An antibody Fv against an NTF2-related export protein from Pezizales

The starting design is an antibody Fv that meets its target, an NTF2-related export protein from Pezizales, mainly through its heavy-chain loops. All structures and binding effects described here are computed, not measured.

Target sequence: MANSNGSKESHIRLAAEGAKRFVETYYPALNSDRTALASFYHPAASIVWNGNPIASGEAFAAFFASMPDSHYDVQSYDAQPMQFDVKGSCSFVLIVSGSVKYGELKEQRGFSETFVLKPVEVQPTRYLISTQGFRLVV

Starting design: VH: QVQLVQSGAEVKKPGASVKVSCKASGYKIAWYQMNWMRQAPGQGLEWMGWIYLMILATKYADKFQGRVTFTLDTSISTAYMELSRLRSDDTAVYYCARFNFIENALDYWGQGTLVTVSS VL: DVVMTQSPLSLPVTLGQPASISCRSSQSLVNSKGDNLLHWYLQKPGQSPQLLIYKASNRASGVPDRFSGSGSGTDFTLKISRVEAEDVGVYYCMQTLQSPLTFGQGTKLEIK

Predicted starting complex, target first:
Amino acid sequence: MANSNGSKESHIRLAAEGAKRFVETYYPALNSDRTALASFYHPAASIVWNGNPIASGEAFAAFFASMPDSHYDVQSYDAQPMQFDVKGSCSFVLIVSGSVKYGELKEQRGFSETFVLKPVEVQPTRYLISTQGFRLVV
Amino acid sequence: QVQLVQSGAEVKKPGASVKVSCKASGYKIAWYQMNWMRQAPGQGLEWMGWIYLMILATKYADKFQGRVTFTLDTSISTAYMELSRLRSDDTAVYYCARFNFIENALDYWGQGTLVTVSS
Amino acid sequence: DVVMTQSPLSLPVTLGQPASISCRSSQSLVNSKGDNLLHWYLQKPGQSPQLLIYKASNRASGVPDRFSGSGSGTDFTLKISRVEAEDVGVYYCMQTLQSPLTFGQGTKLEIK
Repeated sequence: MANSNGSKESHIRLAAEGAKRFVETYYPALNSDRTALASFYHPAASIVWNGNPIASGEAFAAFFASMPDSHYDVQSYDAQPMQFDVKGSCSFVLIVSGSVKYGELKEQRGFSETFVLKPVEVQPTRYLISTQGFRLVV
Repeated sequence: QVQLVQSGAEVKKPGASVKVSCKASGYKIAWYQMNWMRQAPGQGLEWMGWIYLMILATKYADKFQGRVTFTLDTSISTAYMELSRLRSDDTAVYYCARFNFIENALDYWGQGTLVTVSS
Repeated sequence: DVVMTQSPLSLPVTLGQPASISCRSSQSLVNSKGDNLLHWYLQKPGQSPQLLIYKASNRASGVPDRFSGSGSGTDFTLKISRVEAEDVGVYYCMQTLQSPLTFGQGTKLEIK
């Protein structure tokens, strides 16, 4: 029987494990396999990129395909579990910070990015992006 | 169908400023790098710089640094180039052109805006 | 800055005959992916430049196959197999390997 503290700790651990898996697959796709990007997104995903709304995961993949090559370097991330659904699945908020270079530009730019990730009931559990906000740090 | 339509010809006195607009249709203006070039009468083409809103970046050619400003208004799909402290040797046709990173080239150009600087 | 040198600067051509324009850069235009970032433009009288050839040898959409580009590194050539009246104008090579983007001086093609 999980008590209140034990259940909270297991939720935090689950979110941290989900975040690690997501970060380790998503950012390599941004860097080298952009054709797979749309598959990371929930069909109803809400996306804002540097203040610009993007209509869907498919639209995001098309946008990103038109950009110069990117080299994202994730430096830190934190996950916060959200409320479990009636089936015990857990959404989480993910905050990611790091740096990025675009194309032949020499300057590394800082970035901060927020996701809300929703689980999909498959083995192993996958997470889809339901909300994303990306910001280059000045 | 991608199209870039620029504002009309302008006549300015030395010391004034000019702001040339470039309205994009057929694509999302913020998604691509917008370049600015000019061509003095009877001369070749000279690159002035670019703006790329999606990565919050601008680049100005050294010659124009401090006199030129690029801006972009996504709500009306329009890029702007403002050149200040005009001199007679700024008389030229000014062009906007879209950079396409797949081709690594300027694939669509505006029709040009003649700016004449005379006393 | 990468200096782009075209020759000839004036090219009178008889209708129906071939034409050839040379472009040389002061340094290699090959990027890390092995692409030659050299492009050809035509500026017809009273018009803005239009892209003919990108990455040395690829025809842009809608460009007739009588236009071809070749070369690598620092030496590039644009060829027109049969010059037509609509080909009149100034041809520019341009590099996009590095800022500032630079153009050749232009080659004015005329029908003689």

H: and L: mark the binder's heavy and light chains, each numbered sequentially; unprefixed residues belong to the target.

In CDR-H2, H:Met54 lies against Trp49, Asn52 and Phe63, H:Ile55 against Tyr102, and H:Leu56 against Asn50 and Leu136. Backbone hydrogen bonds tie this stretch to Asn50 and Arg109. Nearby, H:Trp50 meets Leu105 and H:Tyr52 meets Pro68. From CDR-H1, H:Trp31 and H:Tyr32 rest on a target helix at Phe63 and Ser66, respectively. In the loop following that helix, Met67 and Pro68 support H:Phe101 of CDR-H3, while Asp69 forms a salt bridge with L:Lys33. Each variant is compared with its parent, the best design up to that point.

1. L:D35N leaves predicted binding about the same. The mutation replaces a carboxylate in CDR-L1 with a neutral amide of similar size. Neither side chain holds a contact with the target, so the charge appears to matter little. The parent is retained.

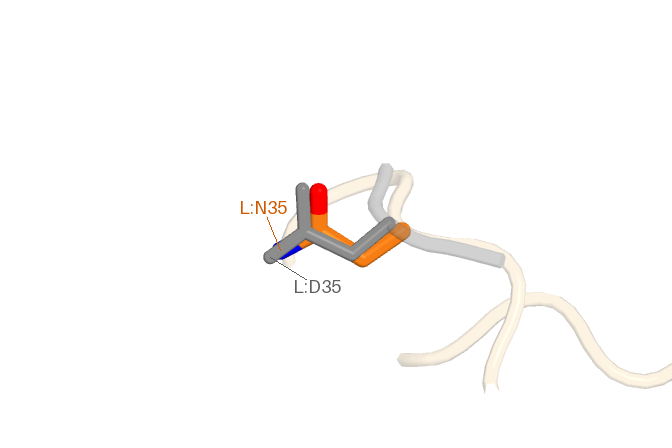
L:D35N is shown with the old side chain gray and the new one orange; target residues, blue in other close-ups, are too distant to be drawn. The close-ups each come from a single predicted structure, whose polar contacts are dashed; the text follows the consensus of the predictions, so the two can differ.

2. H:Y52P with H:F101E gives a poorer predicted binder, and both are dropped. In the parent, both aromatic rings lie against Pro68, and H:Phe101 also covers Met67. The variant cannot be placed reliably, so its contacts are unknown. Proline may distort CDR-H2, and glutamate may bring charge to a nonpolar patch, but their effects cannot be separated.

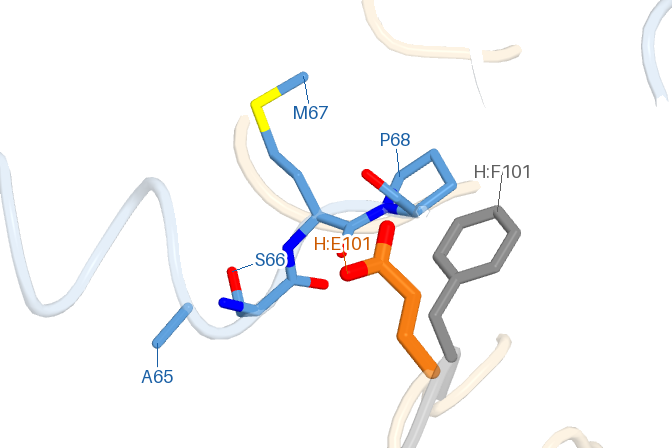
H:F101E is shown near Ala65, Ser66, Met67 and Pro68, with the variant laid onto the parent's pose.

3. H:F101I is predicted to diminish binding. The position of the complex is again uncertain, leaving it unclear whether the contacts with Met67 and Pro68 survive. Isoleucine is hydrophobic but branches close to the backbone and has no flat face, which suggests that nonpolar character alone is insufficient here. Phenylalanine stays.

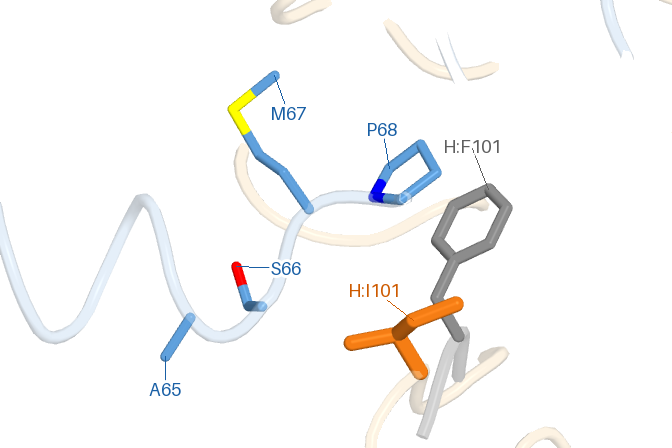
H:F101I is shown with Ala65, Ser66, Met67 and Pro68.

4. With L:L97I, the modelled interface is essentially unchanged. The mutation moves a branch point in a CDR-L3 side chain that has no lasting hold on the target in either form. It is not carried forward.

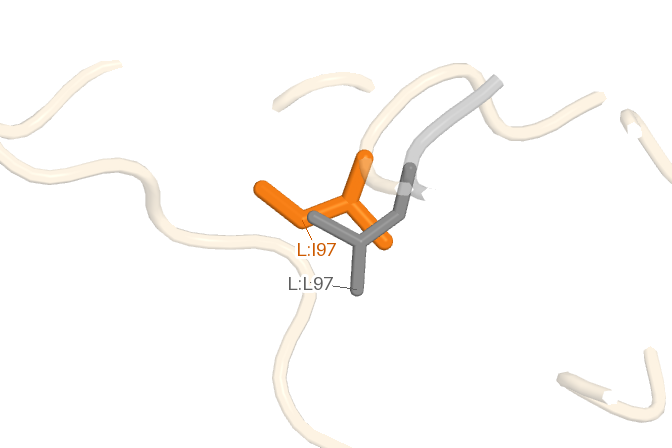
L:L97I is shown, with no target residue near enough to draw.

5. H:L53K is predicted to boost binding. Neither leucine nor lysine at this CDR-H2 position engages the target steadily, but nearby H:Ile55 gains a contact with Trp49 on a target strand. Lysine is better suited to water and may let the loop settle differently, though that link is an inference. The variant becomes the parent.

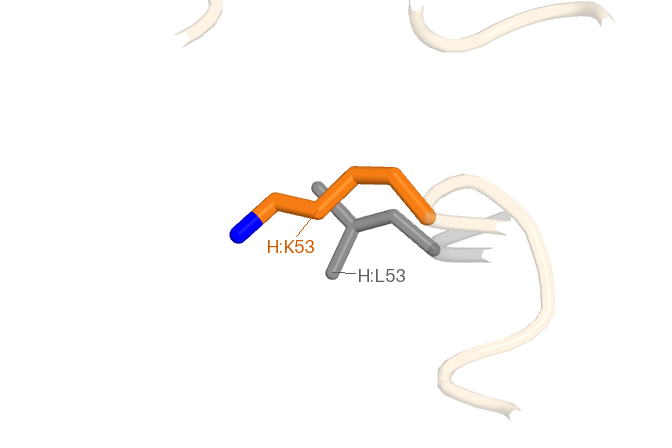
H:L53K is shown, with no target residue within drawing distance.

6. With H:Y52H, the modelled interface improves. Tyrosine rests against Pro68, whereas the smaller histidine only grazes Met67 and Pro68, so the contacts do not explain the gain. A compact aromatic ring may be easier to accommodate beside this target loop. The mutation joins H:L53K in the parent.

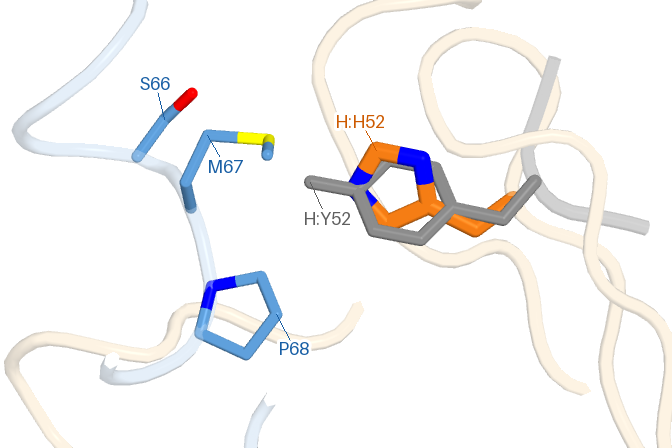
H:Y52H is shown with Ser66, Met67 and Pro68.

7. H:E103L makes no appreciable difference to predicted binding. Neither the charged glutamate nor the nonpolar leucine at this CDR-H3 position finds a stable partner on the target. Added hydrophobic surface presumably earns little when it has nothing to cover. The parent stands.

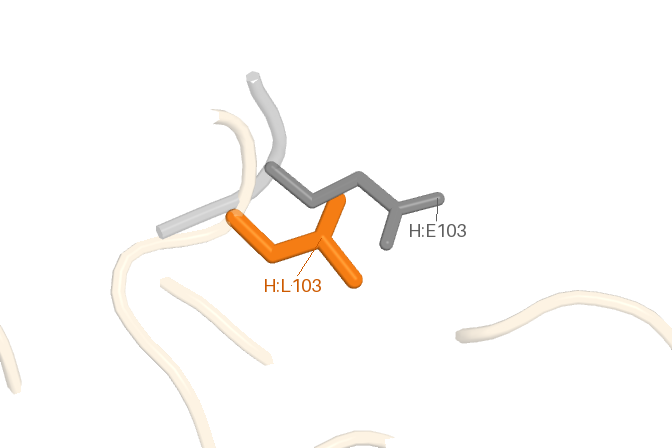
H:E103L is shown, with no target residue close enough to appear.

8. The H:H52Q variant is a poorer predicted binder. Like histidine, glutamine brushes Met67 and Pro68, and it also skims Ser66. Elsewhere, H:Trp31 loses its contact with Ala62 on the helix. A flexible amide may support the surrounding packing less well than a rigid ring does. Histidine is kept.

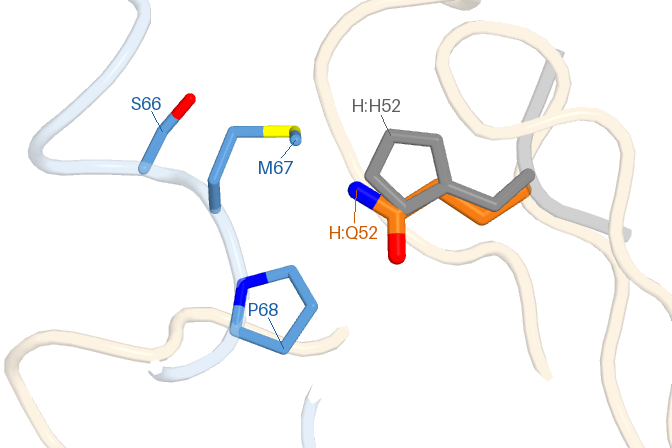
H:H52Q is shown with Ser66, Met67 and Pro68.

9. When H:Y32Q and L:K33F are combined, the modelled interface deteriorates sharply. H:Gln32 still rests on Ser66, as the tyrosine does, but L:Phe33 makes only glancing contact with Asp69 and cannot replace the salt bridge. Leaving that carboxylate without its cationic partner is a plausible cause, although loss of the tyrosine ring may also contribute. Neither mutation is kept.

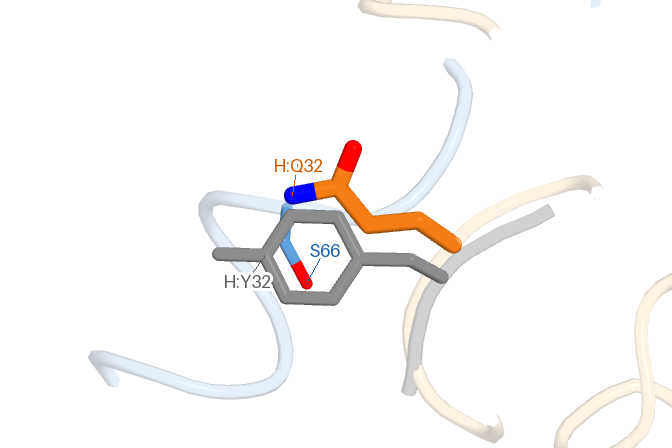
H:Y32Q is shown beside Ser66.

10. H:F101L is predicted to diminish binding greatly. Leucine reaches Ser66, Met67 and Pro68, just as phenylalanine does in the current parent, so the identity of the partners does not explain the loss. The difference may lie in the fit, with a broad, planar ring covering the end of the helix and the proline better than a branched chain can. The parent is unchanged.

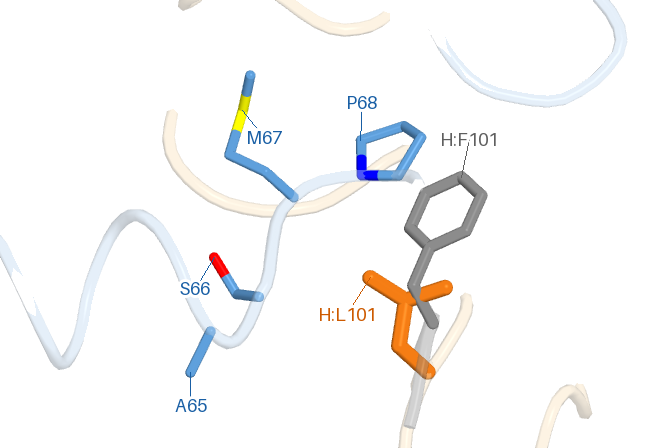
H:F101L is shown with Ala65, Ser66, Met67 and Pro68.

11. Together, H:W31F and H:F101N yield a poorer predicted binder. The smaller ring of H:Phe31 keeps the contact with Phe63, and the backbone hydrogen bond to Ser66 remains, but the contact with Ala62 disappears. H:Asn101 still meets Ser66, Met67 and Pro68 and adds a hydrogen bond to the Ser66 backbone. That bond apparently cannot offset the reduced nonpolar surface, though neither mutation is isolated. Both are discarded.

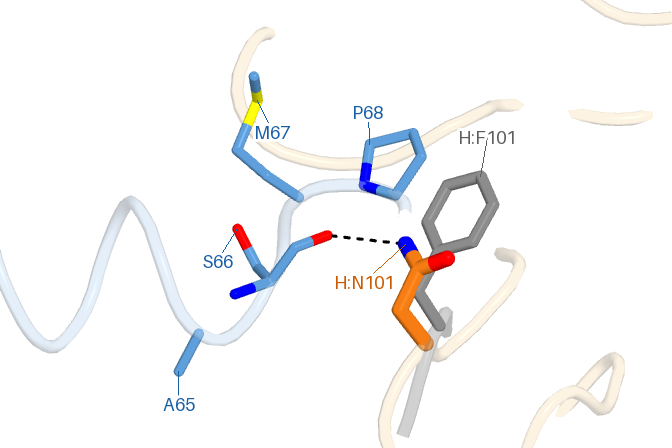
H:F101N is shown with Ala65, Ser66, Met67 and Pro68.

12. Predicted binding holds roughly level with L:K33R. Arginine preserves the salt bridge that lysine makes with Asp69, suggesting that a positive charge on a long side chain matters more than the shape of the charged group. Lysine remains in the parent.

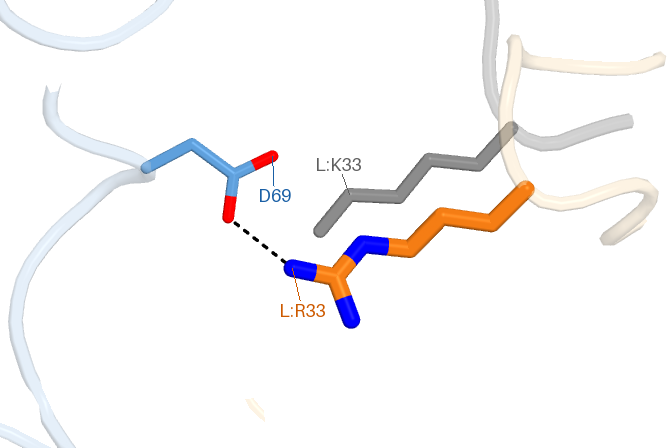
L:K33R is shown beside Asp69.

13. Pairing H:A30L with L:S32D produces a better predicted binder. H:Ala30 has no persistent target contact, whereas the longer leucine reaches Asn52, a loop residue that H:Met54 also meets. Neither L:Ser32 nor L:Asp32 engages the target steadily. The added packing is the more visible explanation, but an indirect effect of the aspartate cannot be excluded. Both mutations pass into the parent.

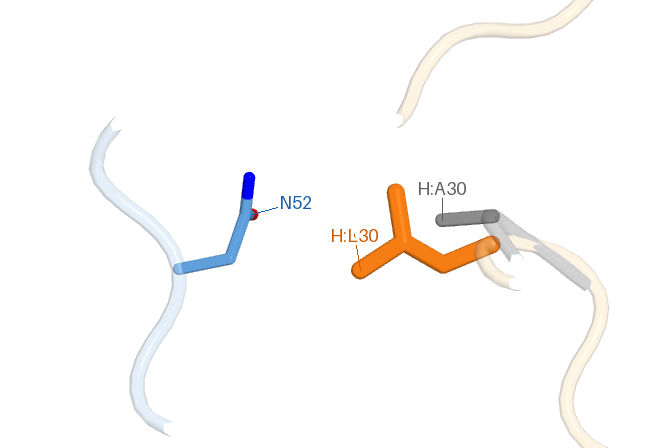
H:A30L is shown beside Asn52.

14. H:F101L, made in this new parent, gives a much poorer predicted binder. Phenylalanine spans Ser66, Met67 and Pro68, while leucine now retains only Pro68. The reduced coverage fits the inference that this patch favors a broad ring. The mutation is dropped.

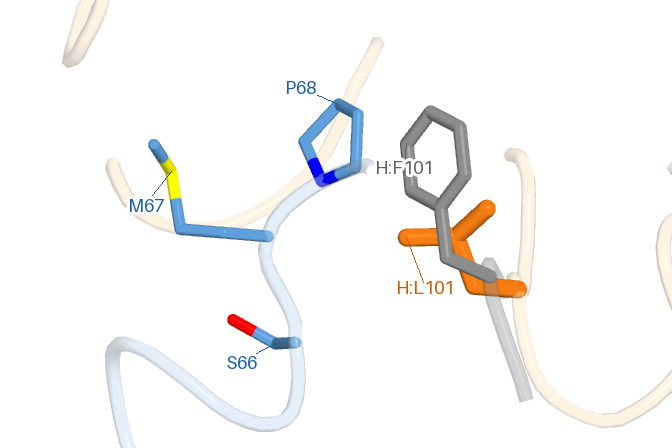
H:F101L is shown with Ser66, Met67 and Pro68.

15. H:I102M leaves predicted binding much as it is. Isoleucine at this CDR-H3 position just reaches Ala65 on the helix, and the longer methionine settles against it more fully. Covering an alanine methyl group may offer too little to repay ordering a flexible side chain. The parent is retained.

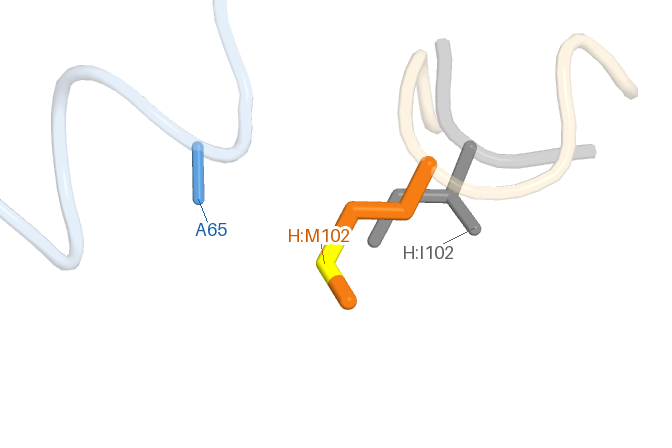
H:I102M is shown beside Ala65.

The best design overall carries H:A30L, H:Y52H, H:L53K and L:S32D. It is a far better predicted binder than the starting design, and its interface is modelled with moderate confidence.

Final design: VH: QVQLVQSGAEVKKPGASVKVSCKASGYKILWYQMNWMRQAPGQGLEWMGWIHKMILATKYADKFQGRVTFTLDTSISTAYMELSRLRSDDTAVYYCARFNFIENALDYWGQGTLVTVSS VL: DVVMTQSPLSLPVTLGQPASISCRSSQSLVNDKGDNLLHWYLQKPGQSPQLLIYKASNRASGVPDRFSGSGSGTDFTLKISRVEAEDVGVYYCMQTLQSPLTFGQGTKLEIK

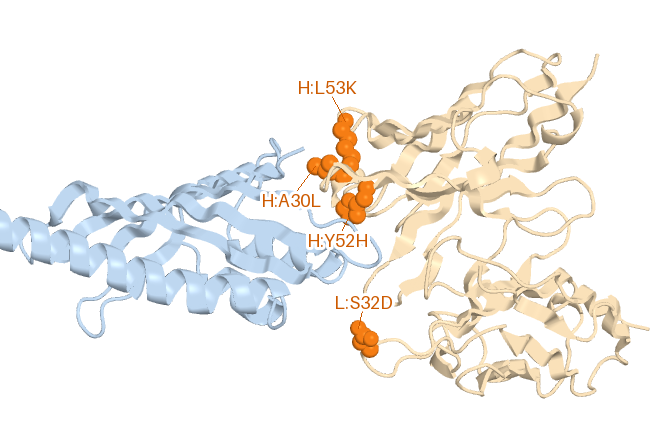
The whole final complex is shown with the target pale blue, the binder pale orange, and the side chains that differ from the start as orange spheres.

Against this target, the predictions favor nonpolar packing supported by polar contacts. H:Met54 and H:Ile55 together cover Trp49, Asn52, Phe63, Met67 and Tyr102, and with H:Leu56 they make backbone hydrogen bonds to Asn50 and Arg109. H:Trp50 lies against Leu105 and, like L:Ser99, hydrogen-bonds to Glu104. These binder positions are never varied, so their importance is inferred from the model alone.

Among the varied positions, the clearest preference is for phenylalanine at H:101, across Ser66, Met67 and Pro68. The predictions also favor histidine over tyrosine or glutamine at H:52, and lysine over leucine at H:53, despite little or no direct contact. Either lysine or arginine serves at L:33, opposite Asp69. Support for a large aromatic at H:31 along the helix, tyrosine at H:32, and leucine at H:30 with aspartate at L:32 comes only from paired mutations. The changes to avoid are aliphatic replacements for H:Phe101 and, less certainly, polar residues there, proline at H:52, and loss of the positive charge facing Asp69.